# Reshaping a minibinder against a Spo0A C-terminal domain protein

The surface this binder covers is a hydrophobic patch, formed by helices and the loops beside them and edged with charged side chains, many of them basic. It belongs to a sporulation initiation factor Spo0A C-terminal domain-containing protein from Fournierella sp. None of the binders here has been made or assayed, and all structures and binding effects are predictions.

Target sequence, possibly one domain of the protein: MNEQTYEQQLDRMLAELSVSKRLFGYPMLRRAVLLVAERPALIGAVTKELYPLVAAEFGMVPHQVEGAIRRALVSAWEKGDKMVQKVYFDHTISEKRGRPTNSEFIADLAERLRSGRVF

Starting minibinder, 90 residues: MKLEKIKKELKEFGIDIENISEEKLLKKLKKVDFLNLDDFFDYIQIFKTFMRAYENKTFKSKEAKELYEEFAEDFKEEFIEKIEKILKLQ

Predicted structure:
Amino acid sequence: MNEQTYEQQLDRMLAELSVSKRLFGYPMLRRAVLLVAERPALIGAVTKELYPLVAAEFGMVPHQVEGAIRRALVSAWEKGDKMVQKVYFDHTISEKRGRPTNSEFIADLAERLRSGRVF
Amino acid sequence: MKLEKIKKELKEFGIDIENISEEKLLKKLKKVDFLNLDDFFDYIQIFKTFMRAYENKTFKSKEAKELYEEFAEDFKEEFIEKIEKILKLQ
């Protein structure tokens, strides 16, 4: 896998979705997506495997990773372009559901990297 | 987590919130995307962990090192700005 290519695509997608580089969750989310793109099975074990892997890399504990990512996504969803959000998450978004979960966000971006489909 | 732990942690950064009630602090925190006091305490702990690793050059991975070193000033500014925003809310 060419991680430089995935990293460039991911940084573009995060910018389009208005995920701020000034937030601690940005590097953690970025790493979580890259890990799932490399090992898709991790999306089925987010709490038991994915978050611990990310936490170890940043010297944190798994619940801190969850919180940092969540706060970054909440900010991005509130500030971001609604049309862009609809393009990325059109089949997972409903008026009742609102913002995707951490897992849904990570899974979608990782799948876009693997399929080569970018907004 | 209790309000007293948060006051103690913020005091280490030179920030004094001795006269705020738990209810008022929680109300302010929800305006800036924190779920509760524990969520805010975690946010402070993340910043402390980052600062410790940054100052001592003890990052756990090359990826963490590269990203945190590149954006260290942005992280510091964001942390301070967020705290100041909370303290200024009614």
């Amino acid at each position: 896998m060419n991680e430089q290519t995935y990293e460039q695509q991911l940084d573009r997608m995060l910018a389009e979705l208005s995920v701020s580089k000034r937030l601690f969750g940005y590097p953690m989310l970025r790493r979580a997506v890259l890990l799932v793109a490399e090992r898709p099975a991790l999306i089925g074990a987010v709490t038991k495997e994915l978050y611990p892997l990310v936490a170890a890399e940043f010297g944190m504990v798994p619940h801190q990773v969850e919180g940092a990512i969540r706060r970054a996504l909440v900010s991005a969803w509130e500030k971001g372009d609604k049309m862009v959000q609809k393009v990325y998450f059109d089949h997972t978004i409903s008026e009742k559901r609102g913002r995707p979960t951490n897992s849904e966000f990570i899974a979608d971006l990782a799948e876009r990297l693997r399929s080569g489909r970018v907004f | 987590m209790k309000l007293e732990k948060i006051k103690k942690e913020l005091k280490e950064f030179g920030i004094d919130i001795e006269n705020i009630s738990e209810e008022k602090l929680l109300k302010k925190l929800k305006k800036v995307d924190f779920l509760n006091l524990d969520d805010f305490f975690d946010y402070i702990q993340i910043f402390k962990t980052f600062m410790r690793a940054y100052e001592n050059k003890t990052f756990k991975s090359k990826e963490a090192k590269e990203l945190y070193e590149e954006f260290a000033e942005d992280f510091k500014e964001e942390f301070i700005e967020k705290i100041e925003k909370i303290l200024k809310l009614q």

At the start, the binder's third helix lays Tyr43, Ile46, Phe47 and Phe50 against target Phe24. Its fourth helix covers target Pro27 and Phe58, and its fifth runs past target Arg22 and Leu23. Each mutant is built from and compared with the working design, meaning the best one so far.

## F75Y + K82D

With F75Y + K82D, both in the fifth helix, the binder is predicted to bind more tightly. Its Tyr75 lies against target Arg22, Leu23, Phe24 and Pro27, just as the phenylalanine did, and position 82 has no steady partner before or after.

The binder also shifts, gaining a salt bridge from its Asp33 to target Arg99 and losing one from its Asp39 to target Arg71. Trading a positive charge for a negative one may suit this arginine-rich surface, but neither swap can be credited alone. Both enter the working design.

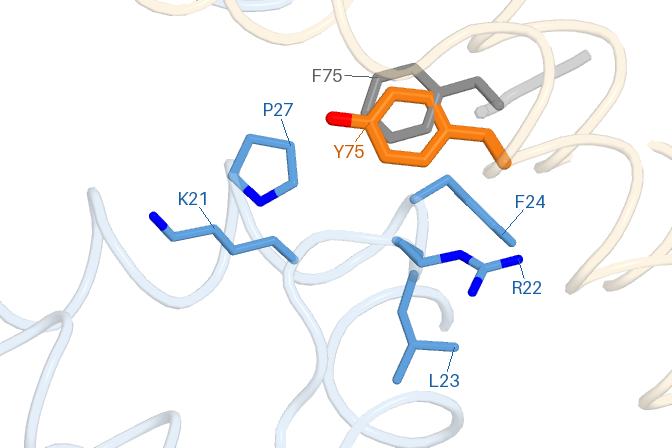
F75Y, with the old side chain in gray, the new one in orange, and target Lys21, Arg22, Leu23, Phe24 and Pro27 in blue. In every panel, a dashed line is a polar contact in that particular model; the text follows the consensus of the predictions, so the two can differ.

## I46G + K85E

The mutant I46G + K85E ranks better. In the binder's third helix, Ile46 rested on target Phe24, Gln64 and Gly67, whereas glycine only grazes the surface. In its fifth helix, Lys85 paired with target Glu78, and Glu85 pairs with target Lys79 instead.

Glycine usually costs both packing and helix stability, so the new charge pair may outweigh a loss, or the smaller residue may let the helix settle differently. The two effects are not separated, and both swaps are kept.

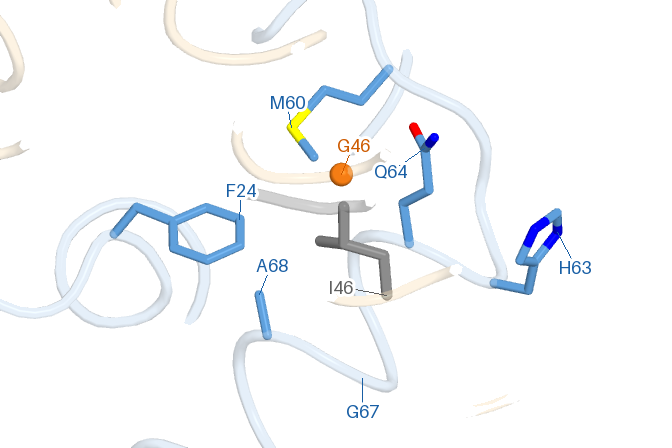
I46G beside target Phe24, Met60, His63, Gln64, Gly67 and Ala68.

## F71Q

F71Q leaves predicted affinity about the same. Binder Phe71, in the loop between the fourth and fifth helices, leaned on target Lys21, while glutamine finds no lasting contact. Some contacts with target Glu57 and Phe58 also drop away. The ring seems to contribute little, and the working design stays as it is.

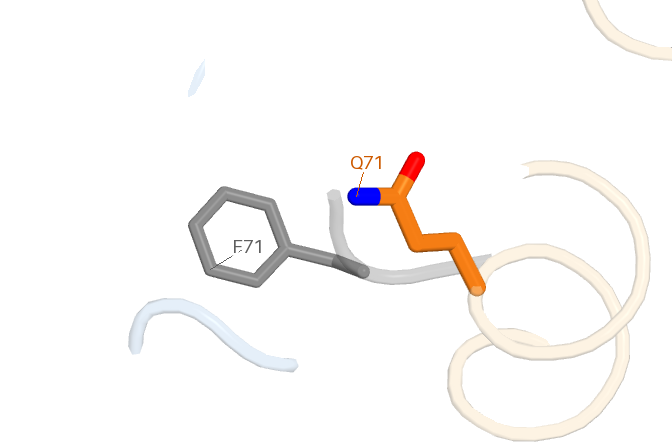
F71Q, with the old binder laid onto the new pose and no target residue near enough to draw.

## V32I + D39E

Predicted affinity is much lower for V32I + D39E. Binder Val32, at the end of the second helix, touched target Val74, and binder Asp39, in the third, formed a salt bridge with target Arg70. In the mutant the pose shifts: Ile32 makes a backbone hydrogen bond to target Arg22, and Glu39 meets target Leu23, Ser75 and Lys79.

Binder Asp33 also gives up target Arg70, Val74 and Arg99. Each swap adds just one carbon, yet together they rearrange this edge of the interface, and the new contacts apparently fail to repay the old. Neither is kept.

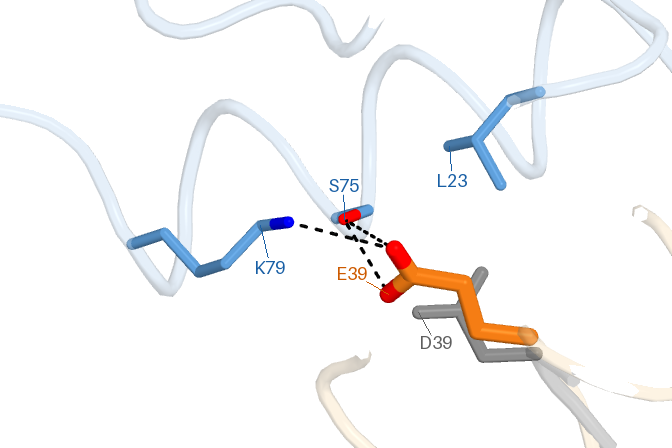
D39E with target Leu23, Ser75 and Lys79, the old binder laid onto the new pose.

## L67E

L67E is predicted to bind far more weakly. Leu67, in the binder's fourth helix, sat against target Pro27, and glutamate holds no steady contact there. The preceding binder loop also loses contacts with target Glu57 and Phe58. A likely reason is that a carboxylate is costly to pull out of water against a nonpolar proline ring. Leucine stays.

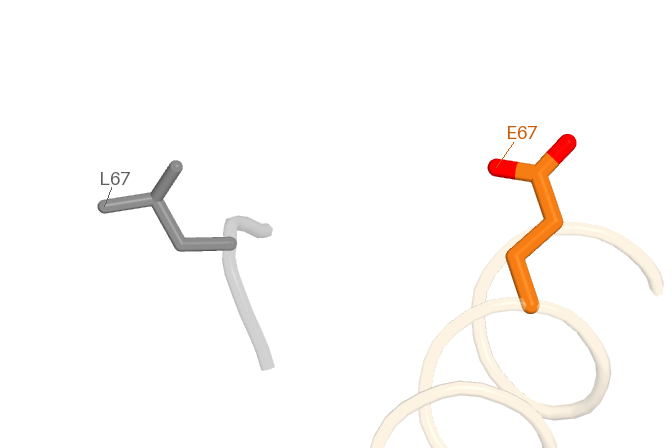
L67E, with the old binder overlaid on the new pose and no target residue within drawing range.

## D42H + F50V

By the model, D42H + F50V is much less likely to bind. Both positions are in the binder's third helix, where Asp42 touched target His63 and Phe50 nestled among target Phe24, Pro27, Met28, Phe58 and Met60.

The mutant cannot be placed reliably on the target, so there are no new contacts to read. Valine is plausibly too small to fill the ring's space, though the histidine may share the blame. The pair is set aside.

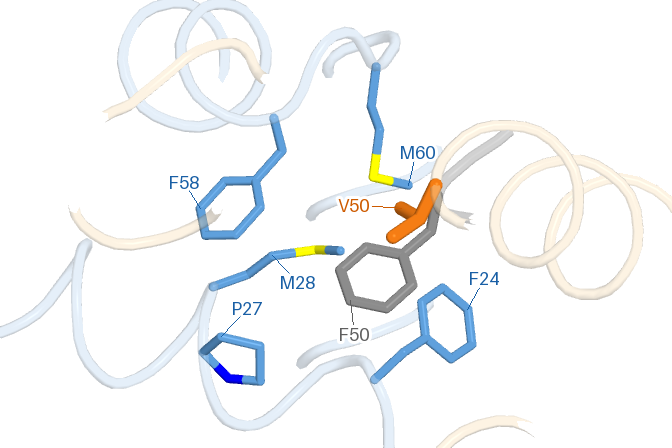
F50V laid onto the earlier design's pose, among target Phe24, Pro27, Met28, Phe58 and Met60.

## A53H

A53H gives higher predicted affinity. Ala53, in the binder's third helix, only brushed target Phe58. Histidine reaches target Gly59, lying against it and hydrogen bonding to its backbone.

Glycine leaves its backbone accessible, which probably makes it a good partner for a polar ring. The gain comes even though binder Glu63 now sits near the like charge of target Glu57. His53 joins the working design.

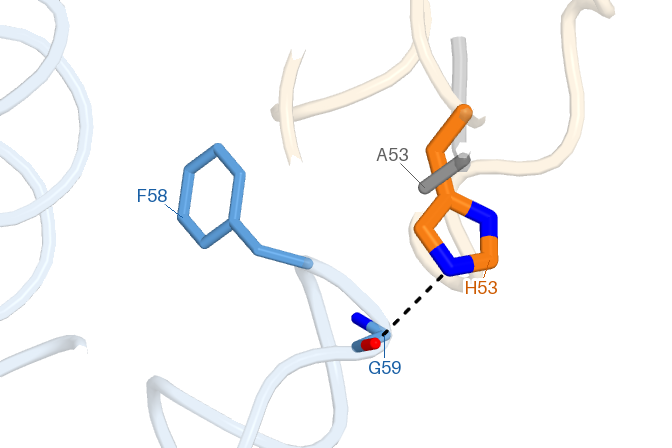
A53H next to target Phe58 and Gly59.

## F47Y + D82V

The pair F47Y + D82V ranks far worse. Binder Phe47, in the third helix, touched target Phe24. Binder Asp82, in the fifth, has by now settled against target Leu23 and formed a salt bridge with target Arg71. Neither replacement keeps a steady contact, and binder Ile86 also leaves target Arg71.

Losing the charge pair is a plausible cause, although this mutant alone cannot separate it from the added hydroxyl. The working design is unchanged.

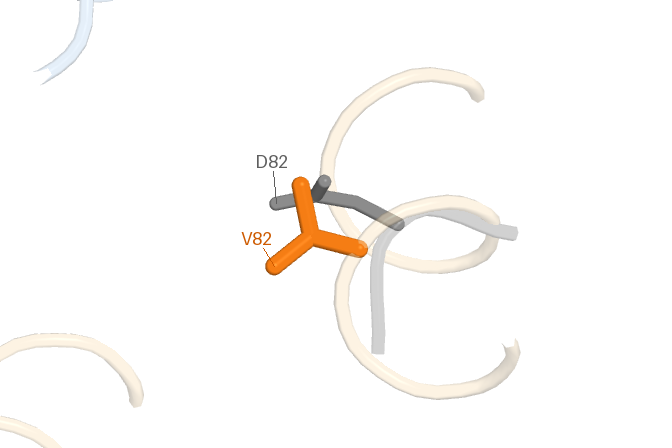
D82V, with the old binder laid onto the new pose and no target residue close enough to show.

## K2I

K2I ranks about level with the working design. Position 2 is in the binder's first helix, where neither lysine nor isoleucine steadily touches the target, so little effect on binding is expected. The swap is not carried forward.

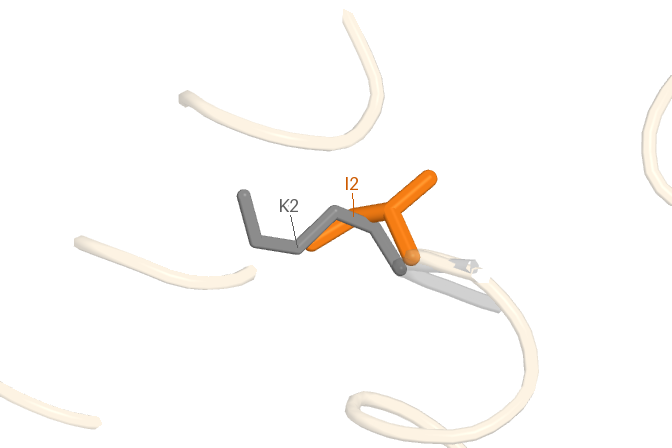
K2I, with no target residue near enough to draw.

## F59H + K60R

With F59H + K60R, the binder is predicted to bind much more weakly. In the loop after its third helix, Phe59 rested on target Phe58, and Lys60 made a backbone-to-backbone hydrogen bond with target Glu57. Histidine loses the aromatic contact, while arginine still touches target Glu57 but without that bond.

Contacts with target Leu23, Arg71 and Val74 are lost farther away, suggesting that this loop helps seat the whole binder. Both swaps are dropped.

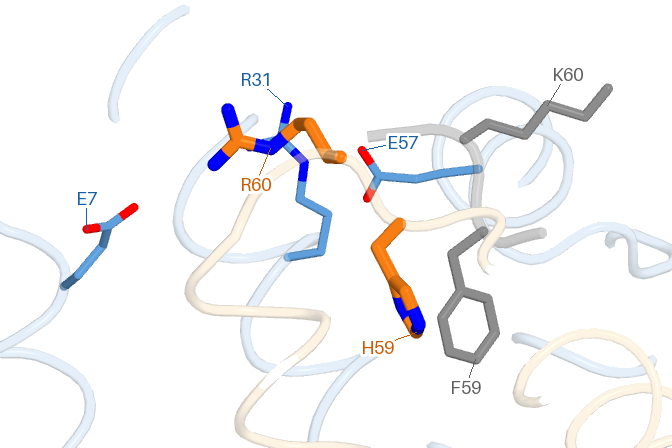
K60R and F59H with target Glu7, Arg31 and Glu57, the old binder laid onto the new pose.

## D33R + E85K

Predicted affinity hardly moves with D33R + E85K. In the loop after the binder's second helix, Arg33 keeps the backbone hydrogen bond to target Arg70 and the contact with target Val74, but faces target Arg99 as a like charge instead of a partner. In the fifth helix, Lys85 loses the salt bridge to target Lys79.

These bridges may be worth little because water competes for them at the rim. Neither swap is adopted.

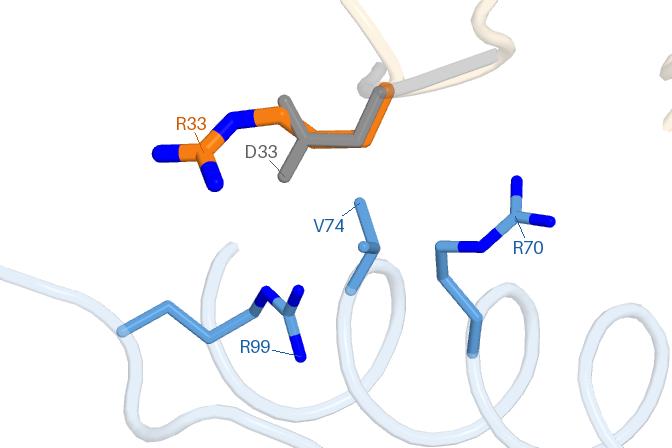
D33R beside target Arg70, Val74 and Arg99.

## V32Y + S61E

The model finds V32Y + S61E less likely to bind. At the end of the binder's second helix, tyrosine lies on target Glu78, whereas valine met target Val74. In the loop before the fourth helix, Glu61 still touches target Glu57 but lacks serine's hydrogen bond, and binder Lys60 loses its backbone bond to the same residue.

Placing one acid against another may be the cost, though the bulkier ring could also matter. The working design keeps Val32 and Ser61.

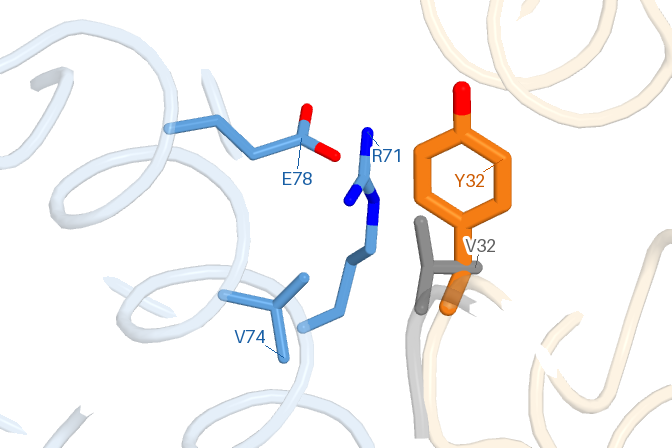
V32Y with target Arg71, Val74 and Glu78.

## E63I

E63I is predicted to bind about as tightly as the working design. Glu63, in the binder's fourth helix, formed a salt bridge with target Arg31 while sitting close to target Glu7 and Glu57. Isoleucine simply rests against that arginine. Removing an attraction along with the repulsions may roughly balance out, and glutamate is retained.

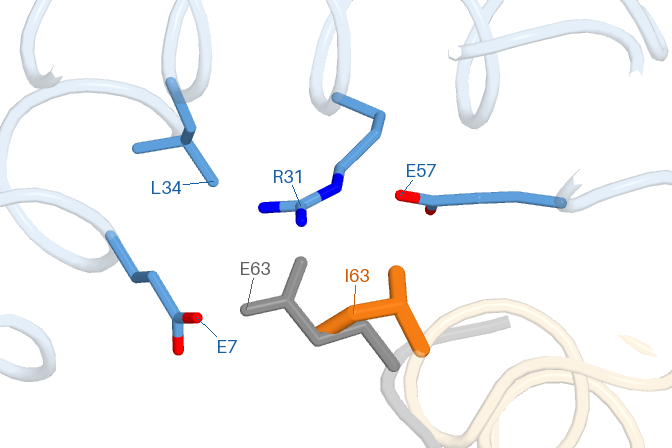
E63I among target Glu7, Arg31, Leu34 and Glu57.

## F34I + Y75R

F34I + Y75R makes no clear difference to the ranking. Binder Phe34, in a loop, lay against target Arg71, and isoleucine loses that contact. Binder Tyr75, in the fifth helix, covered target Arg22, Leu23 and Phe24, while arginine only skims target Lys21.

New contacts may compensate, since binder Phe79 reaches target Phe24 and binder Glu81 pairs with target Arg22. The swaps are not taken up.

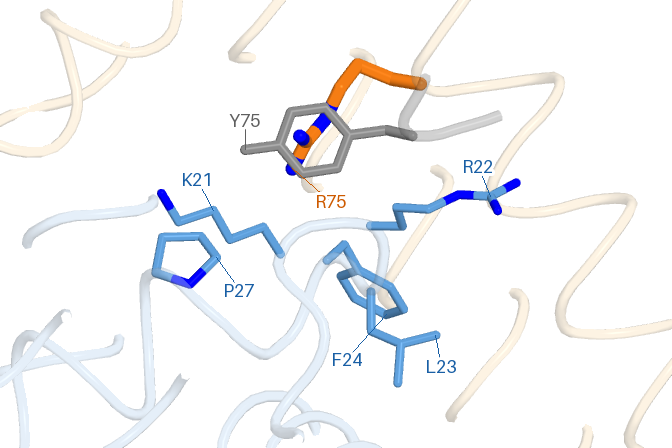
Y75R with target Lys21, Arg22, Leu23, Phe24 and Pro27.

## F47Y

On its own, F47Y leaves predicted affinity essentially unchanged. Either ring reaches from the binder's third helix to target Phe24, so the hydroxyl appears tolerated. This points to D82V, alone or in combination, as the source of the large drop with F47Y + D82V. The working design keeps Phe47.

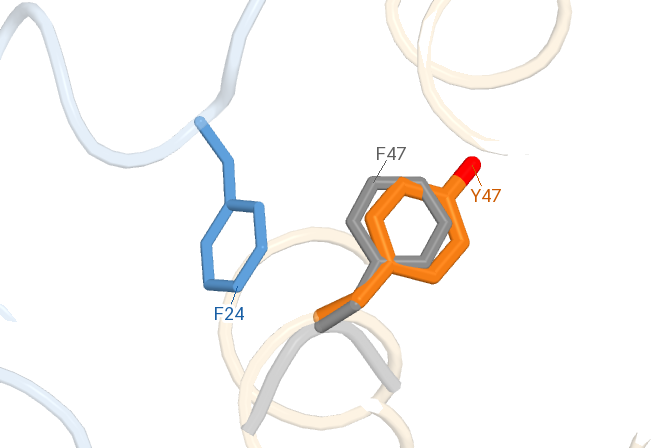
F47Y beside target Phe24.

## F50E

F50E ranks far worse. Phe50, in the binder's third helix, was surrounded by target Phe24, Pro27, Met28 and Met60, and with glutamate the model finds no dependable placement. This single swap suggests that the pocket needs a large nonpolar side chain, which also fits the result of D42H + F50V. Phenylalanine stays.

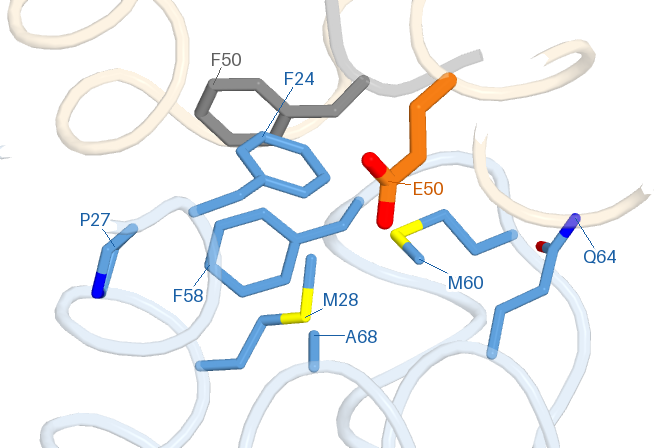
F50E with target Phe24, Pro27, Met28, Phe58, Met60, Gln64 and Ala68.

## The resulting design

The best design overall carries F75Y + K82D + I46G + K85E + A53H. It ranks far better than the start, and its interface is predicted with confidence.

Final sequence: MKLEKIKKELKEFGIDIENISEEKLLKKLKKVDFLNLDDFFDYIQGFKTFMRHYENKTFKSKEAKELYEEFAEDYKEEFIEDIEEILKLQ

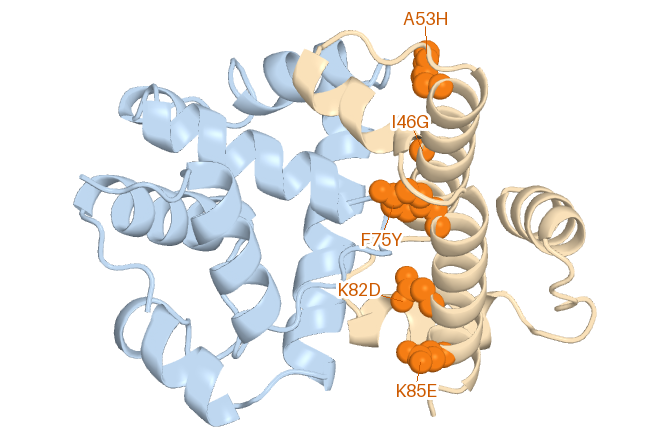
The whole final complex, with the target in pale blue, the binder in pale orange and side chains that differ from the start as orange spheres.

## What this target wants from a binder

The predictions favor a nonpolar center. Binder Phe50 fills the pocket around target Phe24, Pro27, Met28 and Met60, and binder Leu67 covers target Pro27 and Phe58. Aromatic rings at binder positions 43 and 47 also meet target Phe24, with either phenylalanine or tyrosine accepted at 47.

Around that center, they favor a histidine at binder position 53 to bond with the backbone of target Gly59, and probably an acid at 82 to pair with target Arg71. They also favor keeping binder Phe59, Lys60 and Ser61 along target Glu57 and Phe58, and binder Val32 and Asp39 by target Val74 and Arg70, although that evidence comes from paired swaps. Binder positions 2, 33, 34, 63, 71, 75 and 85 appear more forgiving.

By these predictions, the clearest thing to avoid is an acid at binder position 50 or 67. Shrinking the side chain at 50 or removing the charge at 82 also looks risky, and even conservative swaps deserve caution when they move the whole binder.